Side-chain swaps in a nanobody against a DUF1311 protein

The target is a DUF1311 domain-containing protein from the bacterial family Alcaligenaceae. Its binding site is mostly helical, with hydrophobic side chains set among charged ones.

Target sequence: MKNFYVLLVLPALLSPKLSHAQMYSGEYQQCNQAISTIDIIECVGKLTKKWDTRLNQAYKDLMERSNDAQKASLKTSQRLWIQYRDANCGFYADADGTISRIQASECLRHMTMQRSCEMEAANRGEGGPEPGCE

Starting nanobody sequence: QVQLQESGGGLVQAGGSLRLSCAASGRTSDIFEVGWFRQAPGKEREFVAAIIWDSGSTNYADSVKGRFTISRDNAKNTVYLQMNSLKPEDTAVYYCAALVELTRIRFSSYWGQGTQVTVSS

Backbone model:
């Protein structure tokens, strides 16, 4: 039998920024210090509203600079994203116990942040990430 | 929409007792949780107690455990906070809040206008 050399290509340690985009990380941590469900969900909801405002502005800006075919694509993709968001966050809302409300609320915050950052990137083209999008 | 009305605040001597009421009206069938919060002048709002609407499970801030009791009367859509062994540091405006399910994945809080509790030494 011939010896096989296992080529171990270690992944570069230079992708840590994507790990900070996970649920329950980053700005969510300012909400996690509250000890009541009402306070946590209200805190997360304020963050979601901030991202919803950024998303709506980015969508508006992208629509203004888009040609007719791009406008149609953007409308379609946003409609599908809303359906996906609702189904995905519905998975968390359907969990047993009282924590499911925190999980669904954080799902909304996280997905709204990610979508905002995608659209802001599309507005910038090859520019760097926007604040809070790393 | 849910509306909340607090009552039962007032002036009381240290060591005394008060009972706060929070009457809920409107679309109360979507209430998931009701809590009491308080805010003293110049301080951030802090959690006091909460009750889960259907299970009746309760949770308390450490500063009030053993002194305060939250309870509910579902027939009256009312939540109570029994406050015993009151201390001057319990002086605050007390707010009730309801966590309401708007959709399967969206929740909102509704707040009363608050009731003043003053504990004199």
């Amino acid at each position: 039998m011939k010896n096989f050399y296992v080529l171990l290509v270690l992944p570069a340690l230079l992708s840590p920024k994507l790990s900070h985009a996970q649920m329950y990380s980053g700005e969510y941590q300012q909400c996690n210090q509250a000890i009541s469900t009402i306070d946590i969900i209200e805190c997360v909801g304020k963050l979601t509203k901030k991202w919803d405002t950024r998303l709506n502005q980015a969508y508006k800006d992208l629509m203004e600079r888009s040609n007719d075919a791009q406008k149609a694509s953007l409308k379609t993709s946003q409609r599908l994203w809303i359906q996906y968001r609702d189904a995905n966050c519905g998975f968390y809302a359907d969990a047993d116990g009282t924590i499911s409300r925190i999980q669904a609320s954080e799902c909304l915050r996280h997905m709204t942040m990610q979508r905002s950052c995608e659209m802001e990137a599309a507005n910038r083209g090859e520019g760097g990430p926007e604040p809070g999008c790393e | 929409q849910v509306q909340l009305q607090e009552s039962g605040g007032g002036l009381v001597q240290a060591g005394g007792s008060l009972r706060l009421s929070c009457a809920a009206s409107g679309r109360t069938s979507d209430i998931f949780e009701v809590g009491w919060f308080r805010q003293a002048p110049g301080k951030e709002r802090e959690f006091v107690a909460a009750i889960i609407w259907d299970s009746g499970s309760t949770n308390y801030a450490d500063s009030v455990k053993g002194r305060f009791t939250i309870s509910r009367d579902n027939a009256k859509n009312t939540v109570y906070l029994q406050m015993n062994s009151l201390k001057p540091e319990d002086t605050a405006v007390y707010y009730c809040a309801a966590l309401v399910e708007l959709t399967r994945i969206r929740f909102s809080s509704y707040w009363g206008q608050g009731t003043q509790v003053t504990v004199s030494s």

Numbering runs sequentially along each chain, without an antibody scheme. On one side of the site, target Ile38, Ile41 and Glu42 meet the binder's framework and its CDR1 and CDR3 loops. On the other, the binder's loops reach a target stretch that includes Asp94, Thr98, Arg101 and Leu108.

All structures and binding changes here are computed, not measured. Each step makes swaps in the parent sequence, the best design so far.

Introduced into the binder, Gly35Lys + Asn59Gln gives a predicted affinity that is severely compromised. In the parent, Gly35 of CDR1 grazes target Ile38, and Asn59 of CDR2 has no stable contact. The variant cannot be placed reliably on the target, so crowding by the long lysine is only a possible explanation. The parent stands.

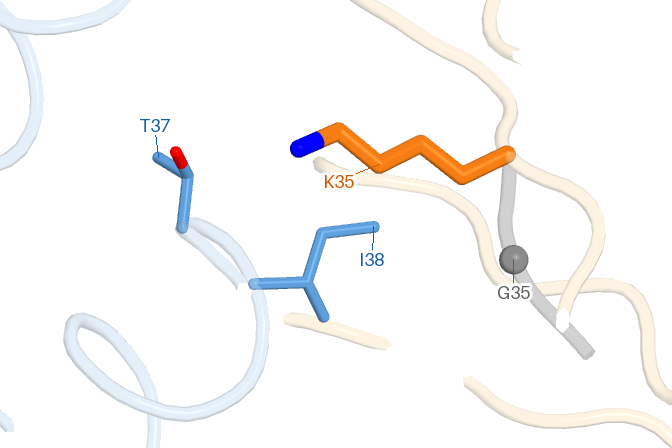
Gly35Lys is shown near target Thr37 and Ile38, with the old residue gray, the new one orange and the target blue. Dashes in these pictures mark polar contacts in a single prediction; the text counts only contacts that most of the models share.

Against the parent sequence, Glu33Leu + Gly35Leu likely loses on predicted binding. Binder residue 33 shifts from target Ile38 to Thr98, while Leu35 rests against Ile38 and CDR3 gains packing. However, binder Arg45 loses its salt bridge to target Glu42, and binder Phe47 leaves target Ile35 and Ser36. These framework losses may outweigh the gains, and both swaps are dropped.

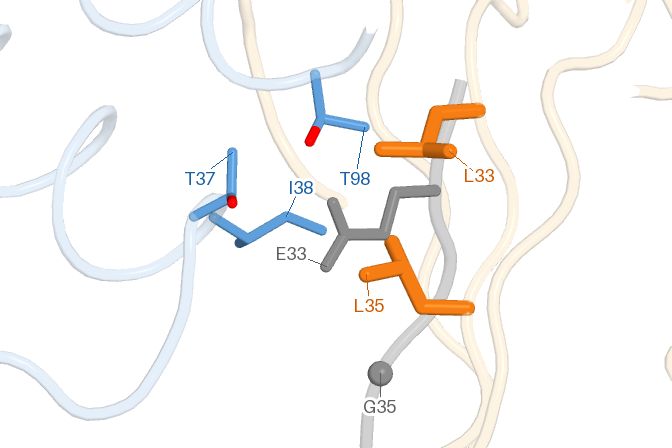
Glu33Leu + Gly35Leu is shown with target Thr37, Ile38 and Thr98.

For Arg104Lys + Ser109Val, both in CDR3, predicted binding is higher. Lysine keeps arginine's salt bridge to target Asp94 and its packing against Gly90, and also reaches Ala93. Valine trades serine's hydrogen bond to target Glu42 for packing against Ile38 and Glu42. Added nonpolar contact with the charge pair intact plausibly explains the gain, though neither swap can be credited alone. This variant becomes the parent sequence.

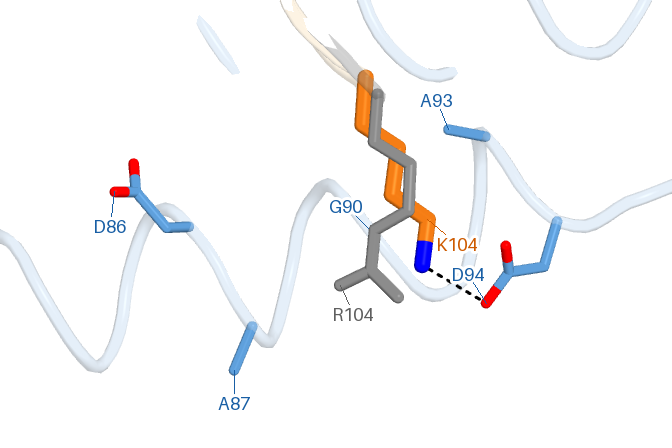
Arg104Lys is shown with target Asp86, Ala87, Gly90, Ala93 and Asp94.

With Phe32Glu + Glu101Asn in the binder, computed affinity is roughly conserved. Phe32 of CDR1 lies against target Thr98 and Arg101; glutamate gives up Thr98 but forms a salt bridge with the arginine. In CDR3, asparagine loses Glu101's faint contact with that same arginine. The new charge pair may offset the lost packing, and the parent is kept.

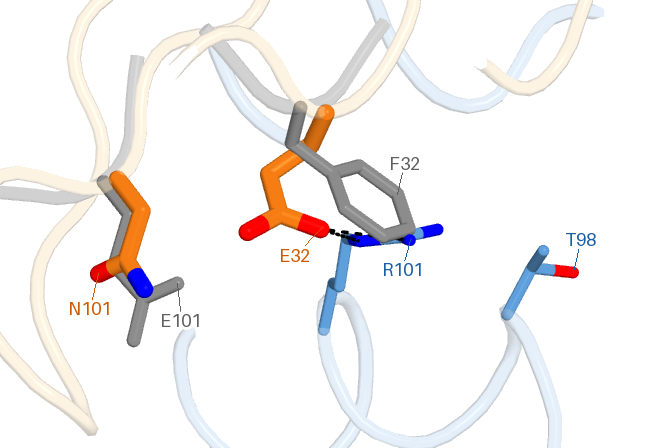
Phe32Glu + Glu101Asn is shown with target Thr98 and Arg101.

In the next step, Glu101Tyr + Val109Pro is predicted to lose to the parent on binding. Tyrosine hydrogen-bonds to target Arg101, but proline holds only target Glu42 and releases Ile38. Binder Ala97 moves against Ile38, while binder Lys104 slips off target Ala93. Proline's constrained backbone may distort CDR3. Neither swap is retained.

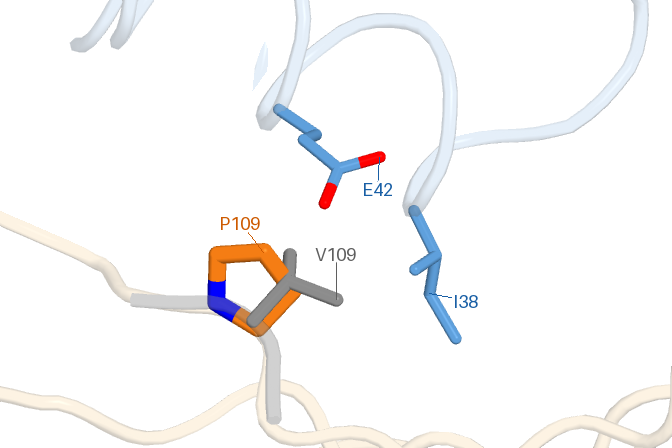
Val109Pro is shown with target Ile38 and Glu42.

For Lys104Leu + Phe107Tyr, modelled binding is lower. Leucine still covers target Gly90 and Ala93 but has no charge to pair with Asp94. Tyrosine keeps phenylalanine's contact with target Arg101 and adds Ile41. The extra packing apparently cannot repay the lost salt bridge, and the parent stays.

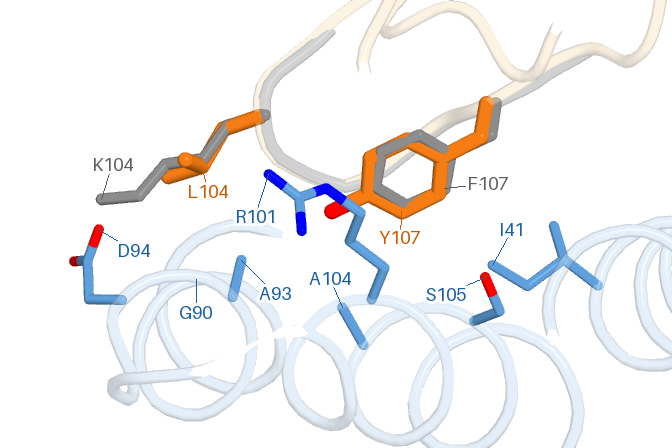
Lys104Leu + Phe107Tyr is shown with target residues including Ile41, Gly90, Ala93, Asp94 and Arg101.

Introduced into CDR3, Ile105Trp + Val109Lys sharply reduces predicted affinity and is discarded. The parent's Ile105 nestles against target Asp86, Cys89 and Leu108, and its Val109 against target Ile38 and Glu42. No dependable structure emerges for the variant, but either larger side chain could disturb this fit.

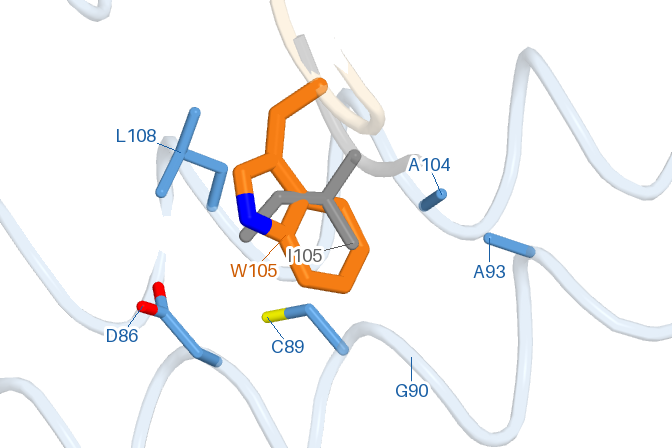
Ile105Trp is shown with target Asp86, Cys89, Gly90, Ala93, Ala104 and Leu108.

Against the same parent, Ile105Trp + Val109His is expected to lose heavily on binding and is also set aside. Its placement is again uncertain. The shared tryptophan may be too bulky for the surface that isoleucine occupies, but both variants also remove binder Val109, so the cause is not isolated.

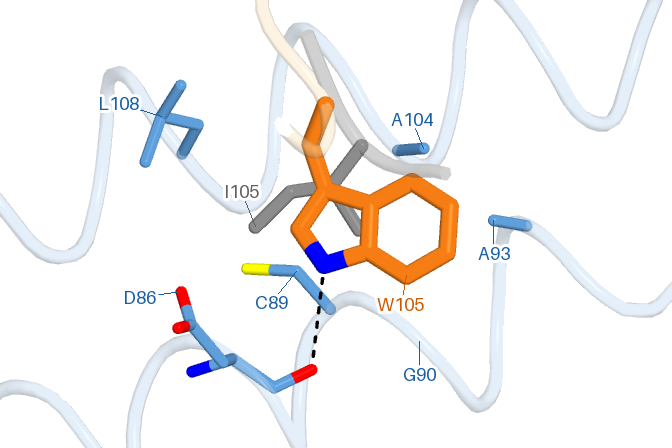
Ile105Trp is shown among target residues including Asp86, Cys89 and Leu108.

For Ile52Val + Arg106Glu, expected binding is about steady. The shorter valine in CDR2 loosens contact with target Thr98. In CDR3, glutamate removes a positive charge close to target Arg85, but only brushes target Leu108, where arginine packs. Relief of repulsion may balance the weaker packing. The parent is unchanged.

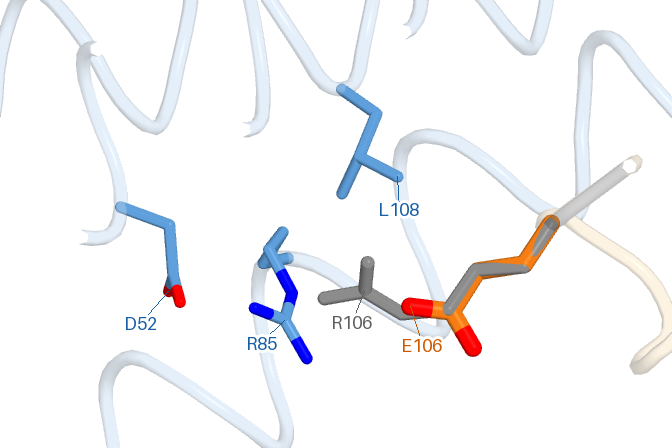
Arg106Glu is shown with target Asp52, Arg85 and Leu108.

Placed in the binder, Ala97Arg + Arg106Gly gives a much poorer computed affinity and is dropped. Ala97, at the base of CDR3, lightly touches target Ile38 and may leave little room for arginine. Glycine removes the side chain lying against target Leu108 and could loosen the loop. Without a trustworthy model of the complex, both ideas remain conjecture.

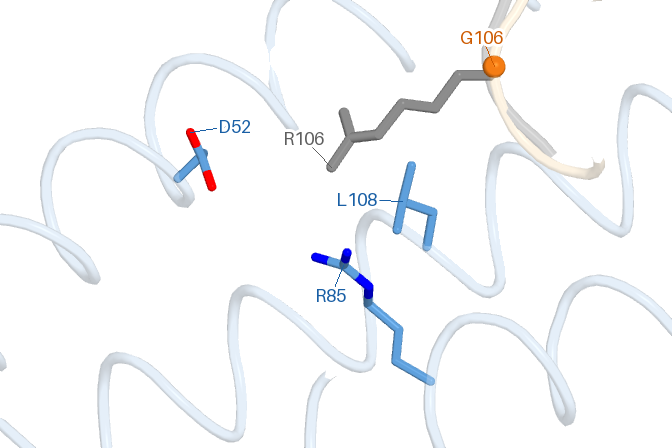
Arg106Gly is shown with target Asp52, Arg85 and Leu108.

Compared with the parent sequence, Leu99Asp + Lys104Met is predicted to lose on binding by a wide margin. Binder Leu99 makes a hydrophobic contact with target Ile41, where a charged aspartate should be costly, and methionine cannot replace lysine's salt bridge to target Asp94. The variant's own contacts are unresolved, and the parent remains.

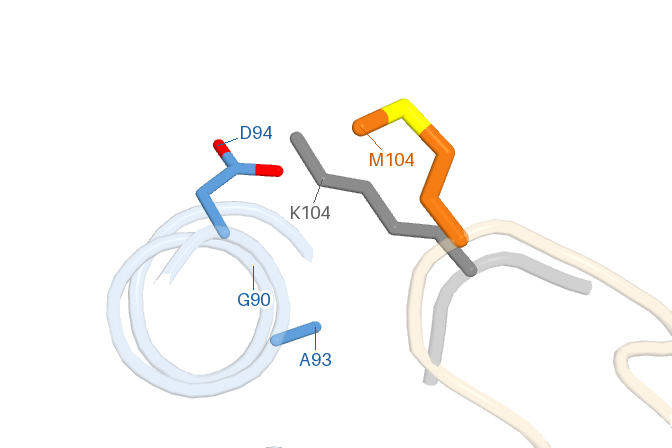
Lys104Met is shown with target Gly90, Ala93 and Asp94.

For Glu101Gln + Phe107Asp, predicted binding rises. Both CDR3 positions face target Arg101. Glutamine packs against it where glutamate hardly reaches, and aspartate replaces phenylalanine's packing with a salt bridge. Binder Lys104 also gains a backbone hydrogen bond to this arginine. Together, the swaps seem to give its charged group better polar partners, and the variant becomes the parent sequence.

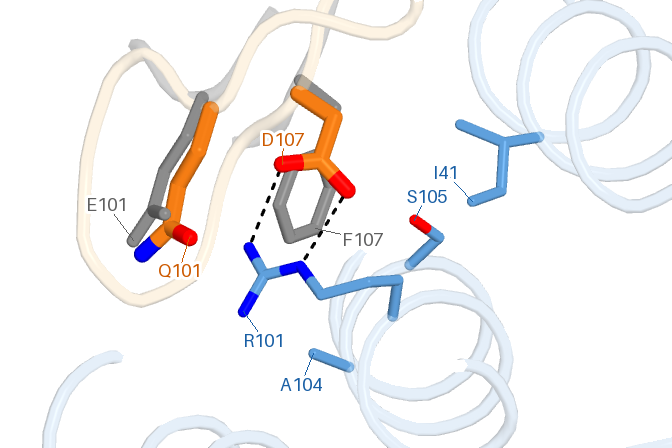
Glu101Gln + Phe107Asp is shown with target Ile41, Arg101, Ala104 and Ser105.

Introduced into this parent, Gln101Asp + Val109Tyr greatly weakens modelled affinity and is not kept. Aspartate shortens the side chain resting on target Arg101, while tyrosine puts a large ring where valine meets target Ile38 and Glu42. The predicted complex is too uncertain for contacts to explain the loss.

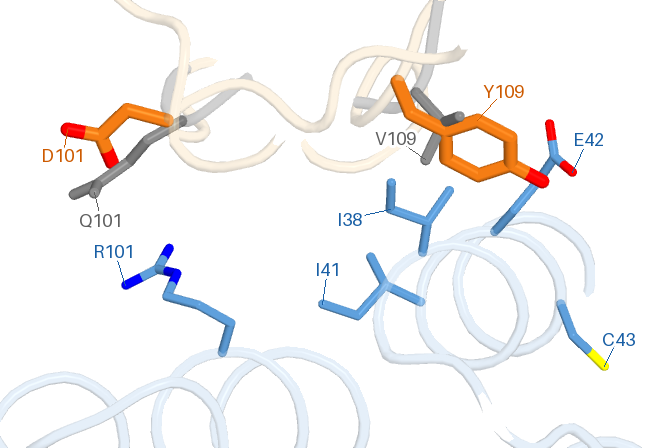
Gln101Asp + Val109Tyr is laid onto the parent's pose, with target Ile38, Ile41, Glu42, Cys43 and Arg101.

Against the parent sequence, Phe32Asn + Val109Phe likely loses on modelled binding. Asparagine gives up packing against target Thr98 and Arg101, while Phe109 keeps valine's partners and adds target Ile41. Contacts shift elsewhere: binder Glu33 gains a hydrogen bond to the backbone of target Ile38, but binder Ile52 and Lys104 leave target Thr98 and Ala93, respectively. Gains around Ile38 may come at the expense of the site's other side. The parent is retained.

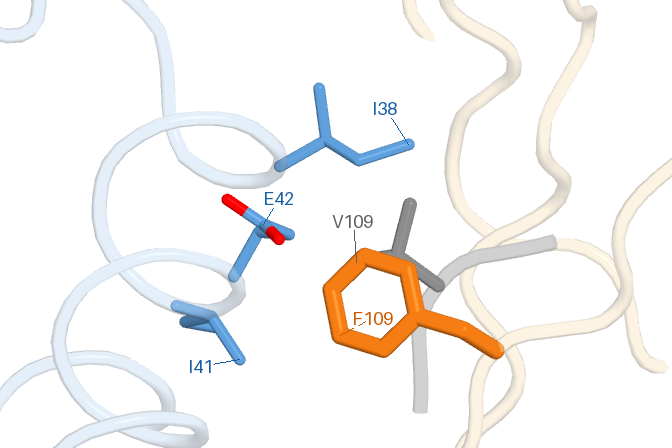
Val109Phe is shown with target Ile38, Ile41 and Glu42.

For Ala97Trp + Asp107Thr, computed binding is far lower. Tryptophan keeps alanine's contact with target Ile38, and threonine touches target Ile41 and Arg101 but forfeits the salt bridge. Binder Glu33 moves from target Ile38 to Thr98, while binder Phe47 and Ile52 lose target Ser36 and Thr98, respectively. Both the missing charge and rearrangement around the large ring may contribute, and the swaps are discarded.

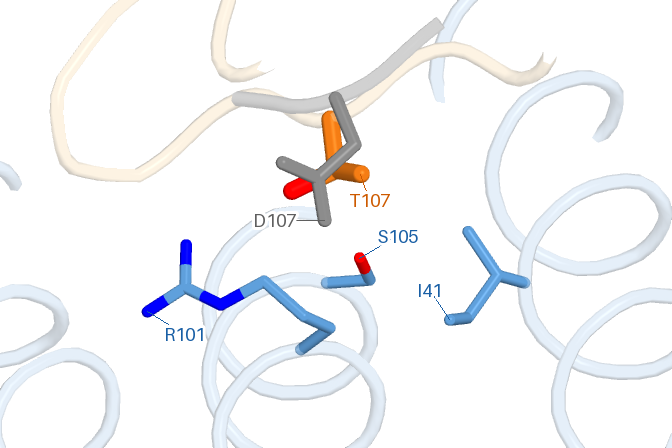
Asp107Thr is shown with target Ile41, Arg101 and Ser105.

The best design overall carries Glu101Gln + Arg104Lys + Phe107Asp + Ser109Val. It is predicted to bind far better than the starting nanobody, and its interface is modelled with confidence.

Final sequence: QVQLQESGGGLVQAGGSLRLSCAASGRTSDIFEVGWFRQAPGKEREFVAAIIWDSGSTNYADSVKGRFTISRDNAKNTVYLQMNSLKPEDTAVYYCAALVQLTKIRDSVYWGQGTQVTVSS

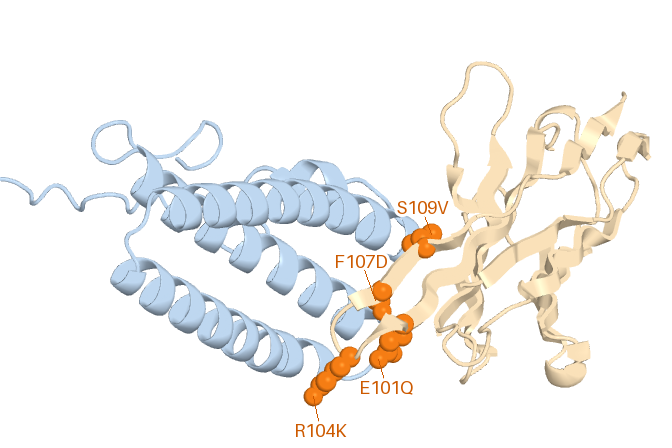
The final complex shows the target in pale blue and the binder in pale orange, with changed side chains as orange spheres.

For this target, the predictions favor a CDR3 that pairs charges while packing closely: lysine at binder position 104 for target Asp94, and aspartate at 107, alongside glutamine at 101, for target Arg101. They favor moderately sized aliphatic residues nearby, with binder Leu99 on target Ile41, Ile105 on target Cys89 and Leu108, and Val109 on target Ile38. The binder's framework residues Phe37, Arg45, Phe47 and Trp111 hold the target from Ile35 to Glu42, while binder positions 32, 52 and 106 appear to allow some variation.

The predictions disfavor bulk at binder positions 35, 97 and 105, proline or large side chains at 109, a charge at 99, and loss of the salt bridges at 104 and 107. Because every swap is made alongside another, these preferences are inferences from pairs.